Researcher: The target is an antibiotic biosynthesis monooxygenase from Actinomycetota.

Target sequence: MHTVIVTLKAQPGKGQVIVDALAASLPDTRAYAGCKLVETYVDEDDPDTIILWEKWDERASQGTYMAWRGTQTPSPELAGALAAAPTFVHYTLKPGV

Starting nanobody, numbered sequentially along the chain: QVQLVESGGGLVQAGGSLRLSCAASRSDKIFKIMGWYRQAPGKQRELVADITSRGVPYYADSVKGRFTIARDNAKNTAYLQMNSLKPEDTAVYYCNAADEGNWAEMLWGQGTQVTVSS

Predicted structure:
């Protein structure tokens, strides 16, 4: 089980636009081979900061998904509402902590 | 504009070895991730191995123990040593470089064919 946290920074006041765009696109992500969980969180103090908590069966499944996503037409609503490129951080689970 | 230049592909018998190289030219940038994807006919391009700028490797389960990835940041180059090759390793191998977190800016090489005959 592999964890990825994605951070999306919206342009000022456009956090809800990001959330709506994600609601439209994330079903395809959840359906992709090896995806086990995708949850969306909004920072309570900053509605323009959004994170995705992703779980994949292995890191390579997420890498394969990212290569496929790169061949798809980008969401213009999502791209137009971002203040910066999303960041992806990969985490190792520490069992029993 | 950064270019990724692959080399080292070819035809090899099952059980043989190949070493792929990928150099990032026209940039002093040290990418967070460099690595290799592969694509067999009719299949999706899949992650094979990558390595961070700090030298931390990752391998897909299908190649673990057979393939070794390394990078030389001074030469801005990544290497994939492929041992114990199997016919199912036959694919076009693409070098990839990325900064953390931007799939829209993933850079790709032109690909090098690897063919493993039985």
């Amino acid at each position: 089980m592999h964890t990825v946290i994605v951070t999306l920074k919206a342009q000022p006041g456009k956090g809800q636009v990001i959330v709506d765009a994600l609601a439209a696109s994330l079903p395809d992500t959840r359906a992709y081979a090896g995806c086990k969980l995708v949850e969306t969180y909004v920072d309570e103090d900053d509605p323009d900061t959004i994170i995705l908590w992703e779980k994949w069966d292995e890191r390579a499944s997420q890498g394969t998904y990212m290569a496929w996503r790169g061949t798809q037409t980008p969401s213009p609503e999502l791209a137009g509402a971002l203040a910066a490129a999303p960041t992806f951080v990969h985490y190792t689970l520490k069992p029993g902590v | 504009q950064v270019q990724l230049v692959e080399s080292g592909g070819g035809l090899v018998q099952a059980g043989g070895s190949l070493r792929l190289s990928c150099a990032a030219s026209r940039s002093d940038k040290i990418f967070k991730i460099m690595g290799w994807y592969r694509q067999a006919p009719g299949k999706q391009r899949e992650l094979v191995a990558d390595i961070t700028s700090r030298g931390v490797p990752y391998y897909a389960d299908s190649v673990k123990g057979r393939f070794t990835i390394a990078r030389d940041n001074a030469k801005n180059t990544a290497y994939l040593q492929m041992n114990s090759l199997k016919p199912e390793d036959t694919a076009v191998y693409y070098c990839n470089a990325a900064d953390e977190g931007n799939w829209a800016e993933m850079l790709w090489g032109q690909g090098t064919q690897v063919t493993v005959s039985s």

Modeller: Every structure and every effect on binding here is computed, with outcomes judged by an interface score and not by experiment.

Researcher: What do D50Y and G101H do to the nanobody?

Modeller: Predicted affinity is lower, so the starting design stays. Binder D50, in CDR2, forms a salt bridge with target R59, while G101, in CDR3, grazes target P86, T87 and F88. Losing the charge pair is a plausible cause, but the variant cannot be placed reliably and neither substitution is isolated.

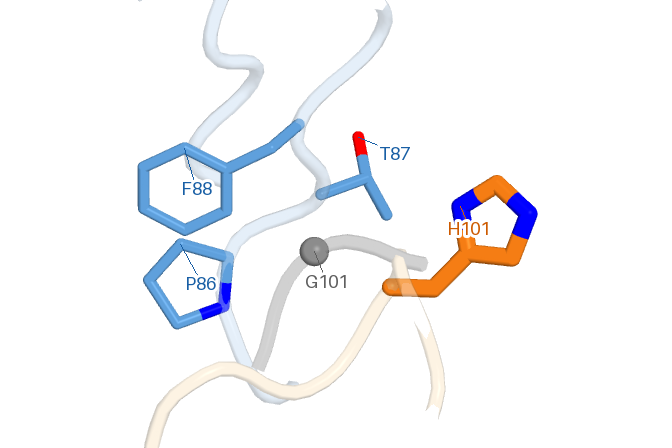
Binder G101H beside target P86, T87 and F88, with the old side chain gray, the new one orange and target residues blue. Only one of the repeated predictions is pictured each time, with dashes for its possible hydrogen bonds; the text follows the consensus of the predictions, so the two can differ.

Researcher: And N102E, in CDR3?

Modeller: It is predicted to bind more tightly and becomes the best design so far. The asparagine only skims target A85, P86 and F88, whereas glutamate rests against F88. Its extra methylene may help it reach the aromatic ring.

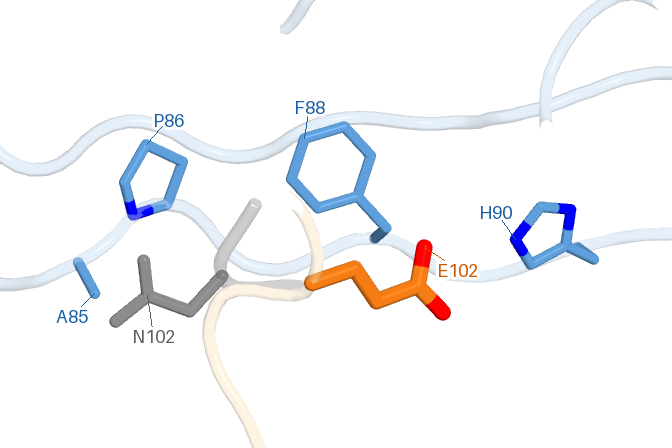
Binder N102E with target A85, P86, F88 and H90.

Researcher: What about adding I33Y and A104Y?

Modeller: Predicted affinity is much higher, and both are carried forward. In CDR1, I33 brushes target R59, and the larger tyrosine brushes H90 as well. Position 104, in CDR3, has no stable target contact before or after. Such light contacts do not explain so large a gain, and neither substitution can take the credit alone.

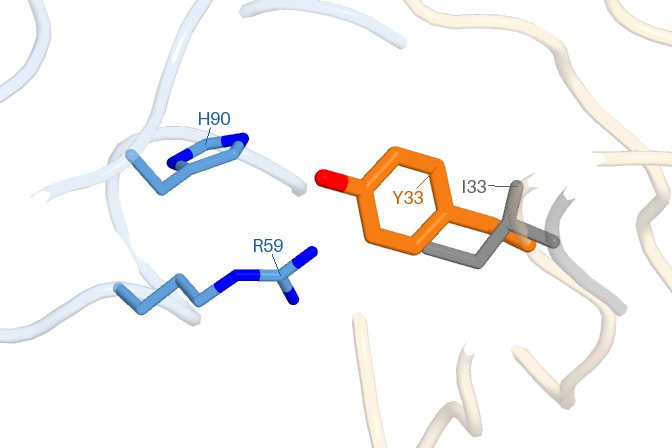
Binder I33Y with target R59 and H90.

Researcher: How does V56I fare?

Modeller: It is about level by the score, so valine stays. Neither side chain at this CDR2 position keeps contact with the target, so the added carbon probably has nothing to engage.

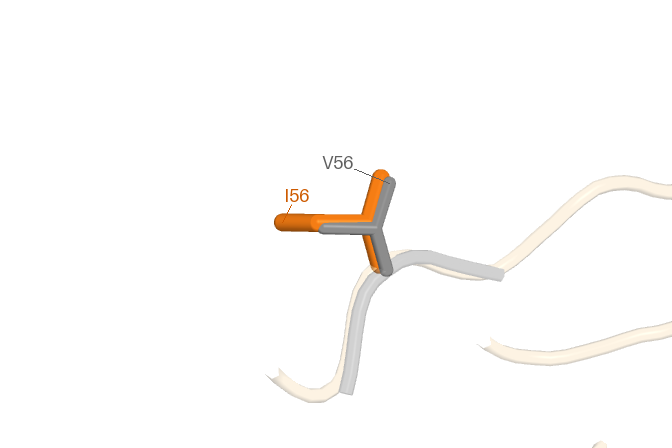
Binder V56I, with no target residue near enough to draw.

Researcher: What happens with G55L and Y58N, also in CDR2?

Modeller: The variant is predicted to bind more weakly and is set aside. Binder Y58 lies against target R59 and A60, and hydrogen bonds to target E58 and the backbone of A60. The shorter asparagine retains only the R59 contact, and binder E46 also loses touch with target T64. Position 55 has no lasting contact either way, which suggests, without isolating it, that Y58N is responsible.

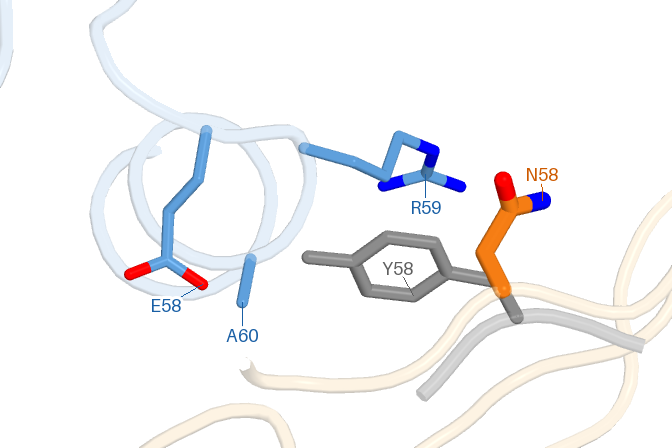
Binder Y58N with target E58, R59 and A60.

Researcher: And D50I with G101L?

Modeller: This pair is far inferior by the score. Isoleucine cannot replace the salt bridge to target R59, and leucine adds bulk where glycine skirts target A85, P86 and T87. Either could matter, since the modelled arrangement is too uncertain to interpret.

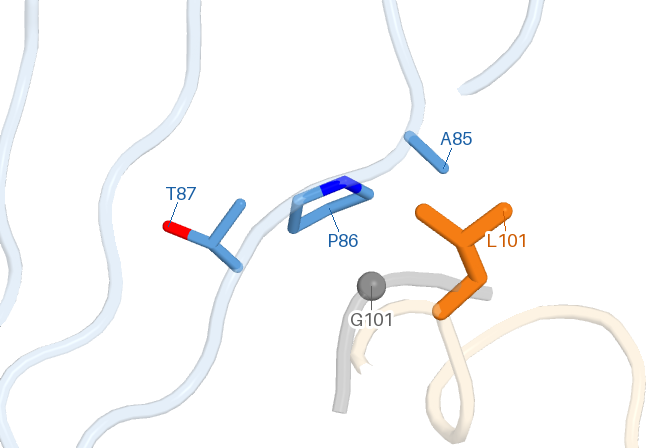
Binder G101L with target A85, P86 and T87.

Researcher: What does Y58F do alone?

Modeller: Predicted affinity is much lower. The ring still sits against target R59 and A60, but both hydrogen bonds disappear with the hydroxyl. Elsewhere, binder E46 loses target T64, and binder D61 loses its contact and backbone hydrogen bond with target E58. Binder Q44 gains a hydrogen bond to target Y32, and binder Y104 meets target M66 and F88, without making up the loss. I infer that the hydroxyl helps set how the whole nanobody sits.

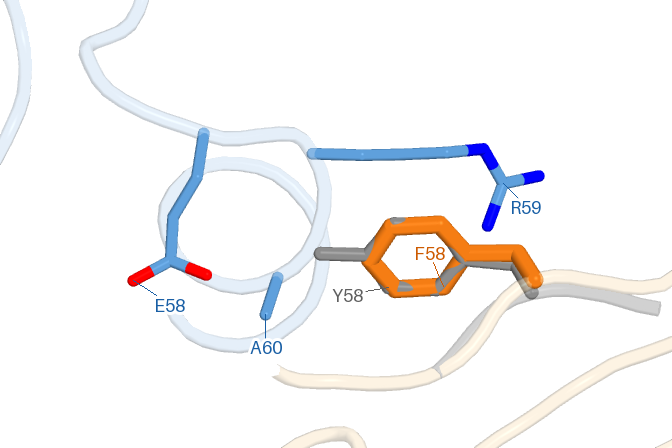
Binder Y58F with target E58, R59 and A60.

Researcher: How about Y58D with G101L?

Modeller: It is predicted to bind far more weakly, and its placement is unresolved. Aspartate removes the ring and would put a negative charge near target E58, which may repel it. The leucine in CDR3 could contribute too.

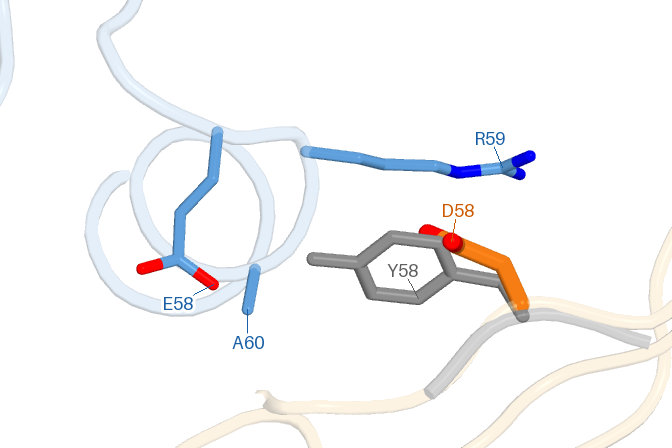
Binder Y58D with target E58, R59 and A60.

Researcher: What follows from Y33F?

Modeller: The variant is inferior by the score, so Y33 stays. Phenylalanine keeps the faint contact with target R59 but not H90, and binder D61 no longer rests against target E58. The hydroxyl seems useful, although no hydrogen bond appears that would explain why.

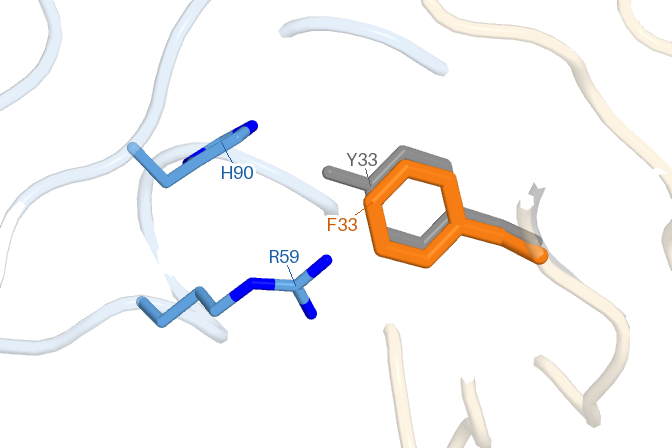
Binder Y33F with target R59 and H90.

Researcher: And Y58W?

Modeller: Predicted affinity is far lower, with no dependable model of the complex. Tryptophan is aromatic, but it is bulkier and lacks the hydroxyl, so it probably cannot reproduce tyrosine's bonds to target E58 and A60.

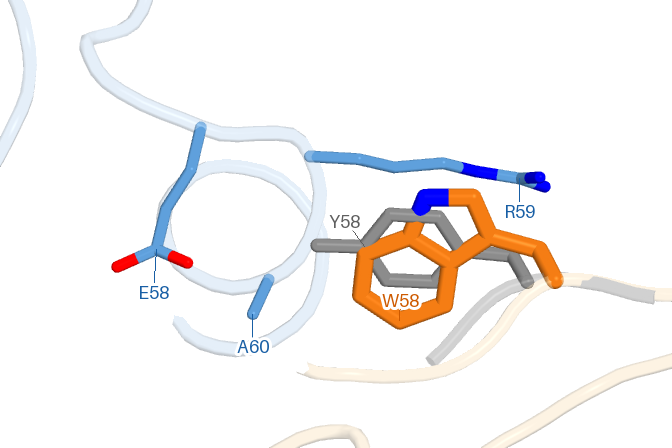
Binder Y58W with target E58, R59 and A60.

Researcher: What about Y58V?

Modeller: By the score, it is far inferior to the best design so far. Valine touches target R59 but loses A60 and both hydrogen bonds. A short, branched hydrocarbon apparently supplies too little of the reach and polarity this site takes.

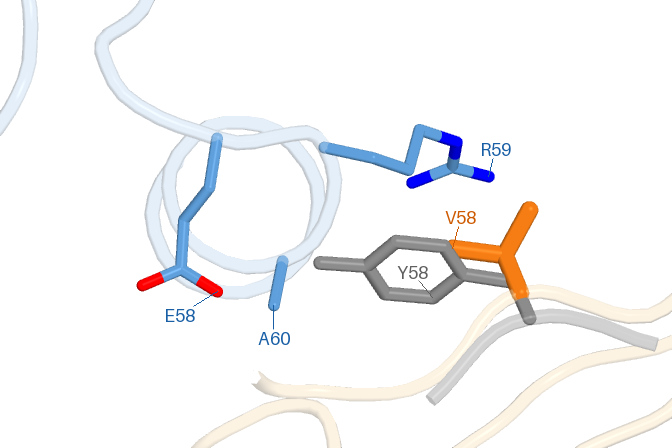
Binder Y58V with target E58, R59 and A60.

Researcher: How do Y33Q and Y58W fare together?

Modeller: The variant is predicted to bind much more weakly. It gives up one tyrosine near target R59 and H90 and another bonded to target E58 and A60, and its new contacts are uncertain. Y58W alone already costs a great deal, so glutamine's effect cannot be read.

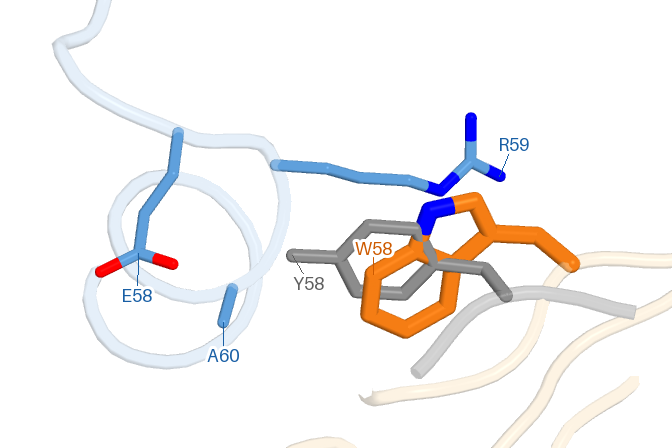
Binder Y58W with target E58, R59 and A60.

Researcher: What does E100A do in CDR3?

Modeller: Predicted affinity is essentially unchanged, and E100 is retained. Both side chains merely graze target P86, T87 and F88, while binder Y104 picks up a contact with P86. The glutamate appears to contribute little in this design.

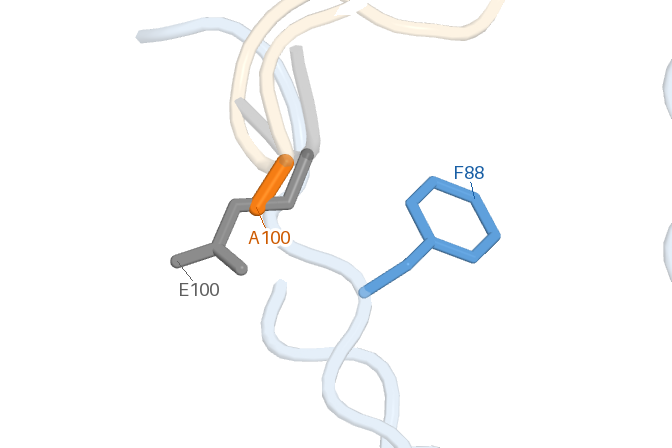
Binder E100A with target F88.

Researcher: And G101R with W103Y?

Modeller: They leave the score about where it is, and neither is kept. Arginine lies against target T87, which glycine only brushes. At binder position 103, tryptophan contacts target P86 and F88, whereas tyrosine contacts M66 and F88. This largely nonpolar patch may accept either ring, or a gain at one position may offset a loss at the other.

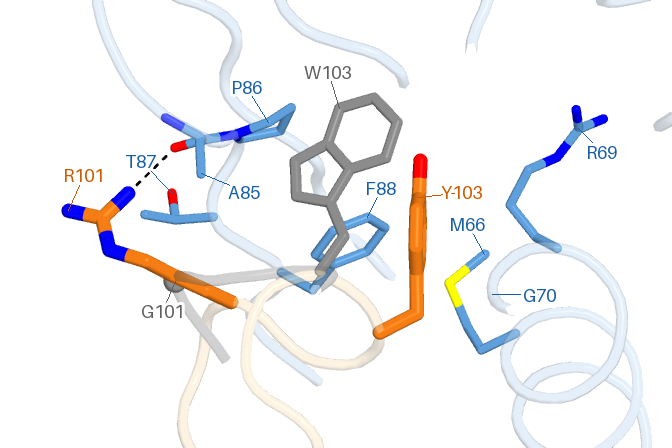
Binder W103Y and G101R with target M66, R69, G70, A85, P86, T87 and F88.

Researcher: What happens with Y58F and G101K?

Modeller: Predicted affinity is much lower, and no trustworthy arrangement emerges. Losing the hydrogen bonds to target E58 and A60 could suffice, as Y58F alone suggests, and lysine in CDR3 does not rescue it.

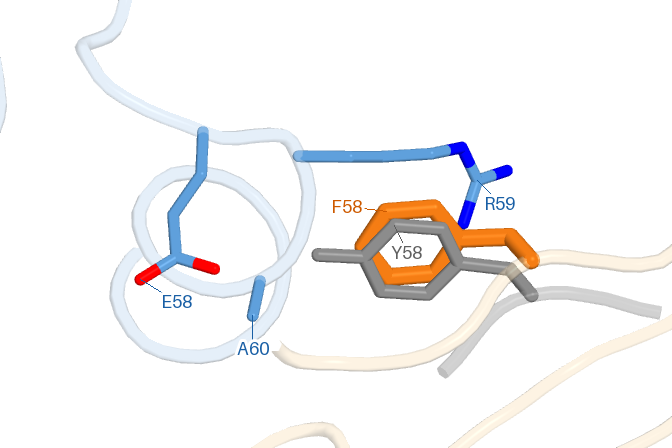
Binder Y58F with target E58, R59 and A60.

Researcher: How about R54K with A98N?

Modeller: This variant is predicted to bind more tightly and becomes the best design so far. Neither position 54, in CDR2, nor 98, in CDR3, holds a target contact before or after. However, binder E100 now settles against target F88 and H90 and hydrogen bonds to H90. The effect may be indirect, perhaps through the shape of CDR3, and cannot be assigned to either substitution.

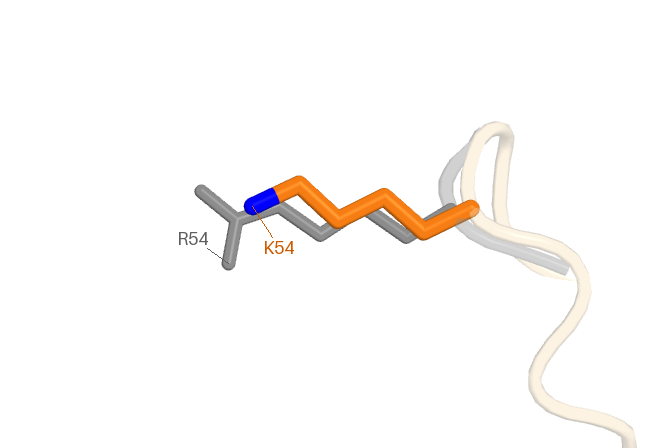
Binder R54K, with no target residue near enough to draw.

Researcher: What do Y33F and G101S do to that design?

Modeller: The result is inferior by the score, so both are dropped. Either ring at position 33 lightly touches target R59 and H90. Serine skims target A85 and P86 as glycine does, but loses a faint contact with F88. These small differences explain little, though the outcome agrees with Y33F alone.

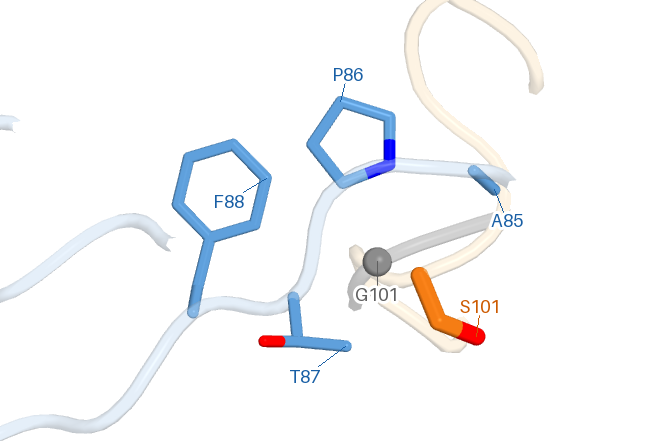
Binder G101S with target A85, P86, T87 and F88.

Researcher: And D50W with Y58W?

Modeller: Predicted affinity is far lower, and the variant cannot be positioned with confidence. Two bulky rings replace the side chains that supply the salt bridge to target R59 and the hydrogen bonds to target E58 and A60, probably disrupting that polar cluster.

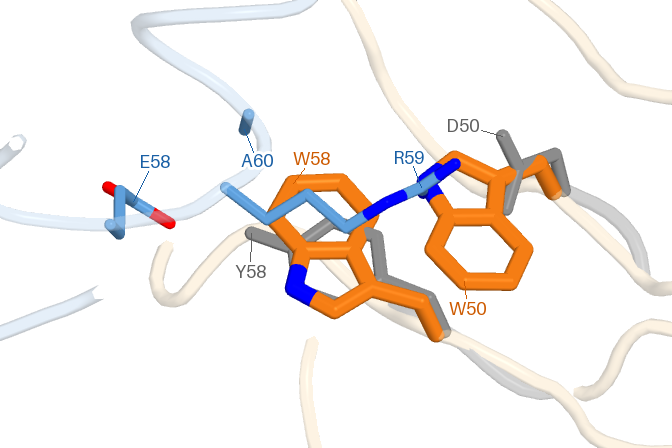
Binder Y58W and D50W, laid onto the earlier design's pose, with target E58, R59 and A60.

Researcher: Which design is best overall?

Modeller: The one carrying I33Y, R54K, A98N, N102E and A104Y. It is predicted to bind much more tightly than the start, and its interface is modelled with confidence.

Final sequence: QVQLVESGGGLVQAGGSLRLSCAASRSDKIFKYMGWYRQAPGKQRELVADITSKGVPYYADSVKGRFTIARDNAKNTAYLQMNSLKPEDTAVYYCNANDEGEWYEMLWGQGTQVTVSS

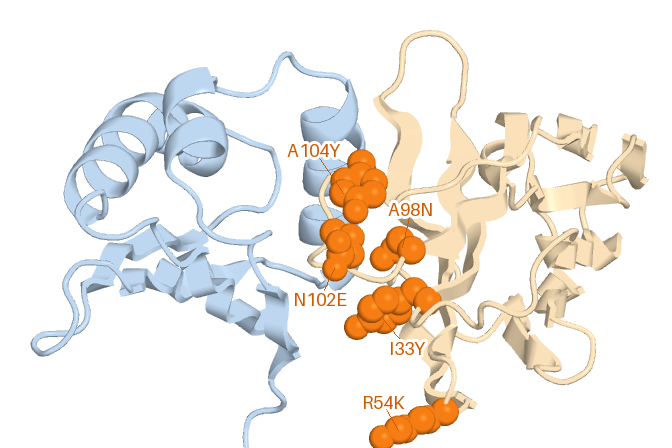
The whole final complex, with the target pale blue, the binder pale orange and side chains that differ from the start as orange spheres.

Researcher: What does this target want from a binder?

Modeller: The predictions most clearly favor tyrosine at binder position 58, with a ring for target R59 and A60 and a hydroxyl for target E58 and the A60 backbone. They also favor aspartate at 50, opposite target R59, although it is only ever replaced alongside another substitution.

In CDR3, the favored design has E100 accepting a likely hydrogen bond from target H90, aromatic W103 against target L82 and P86, and nonpolar M106 against target M66 and A67. Glutamate is preferred to asparagine at 102, and in CDR1 tyrosine is preferred to phenylalanine at 33. Binder K54, N98 and Y104 are supported only as parts of pairs. Framework residues Y37, E46, L47 and W108 cover the target's helical surface from A60 to A67, and binder D61 meets target E58, but no variant probes them.

The predictions argue against replacing Y58, even with another aromatic, trading D50 for a bulky uncharged residue, or removing the hydroxyl of Y33. No variant that enlarges G101 raises predicted affinity, though each also carries a second substitution.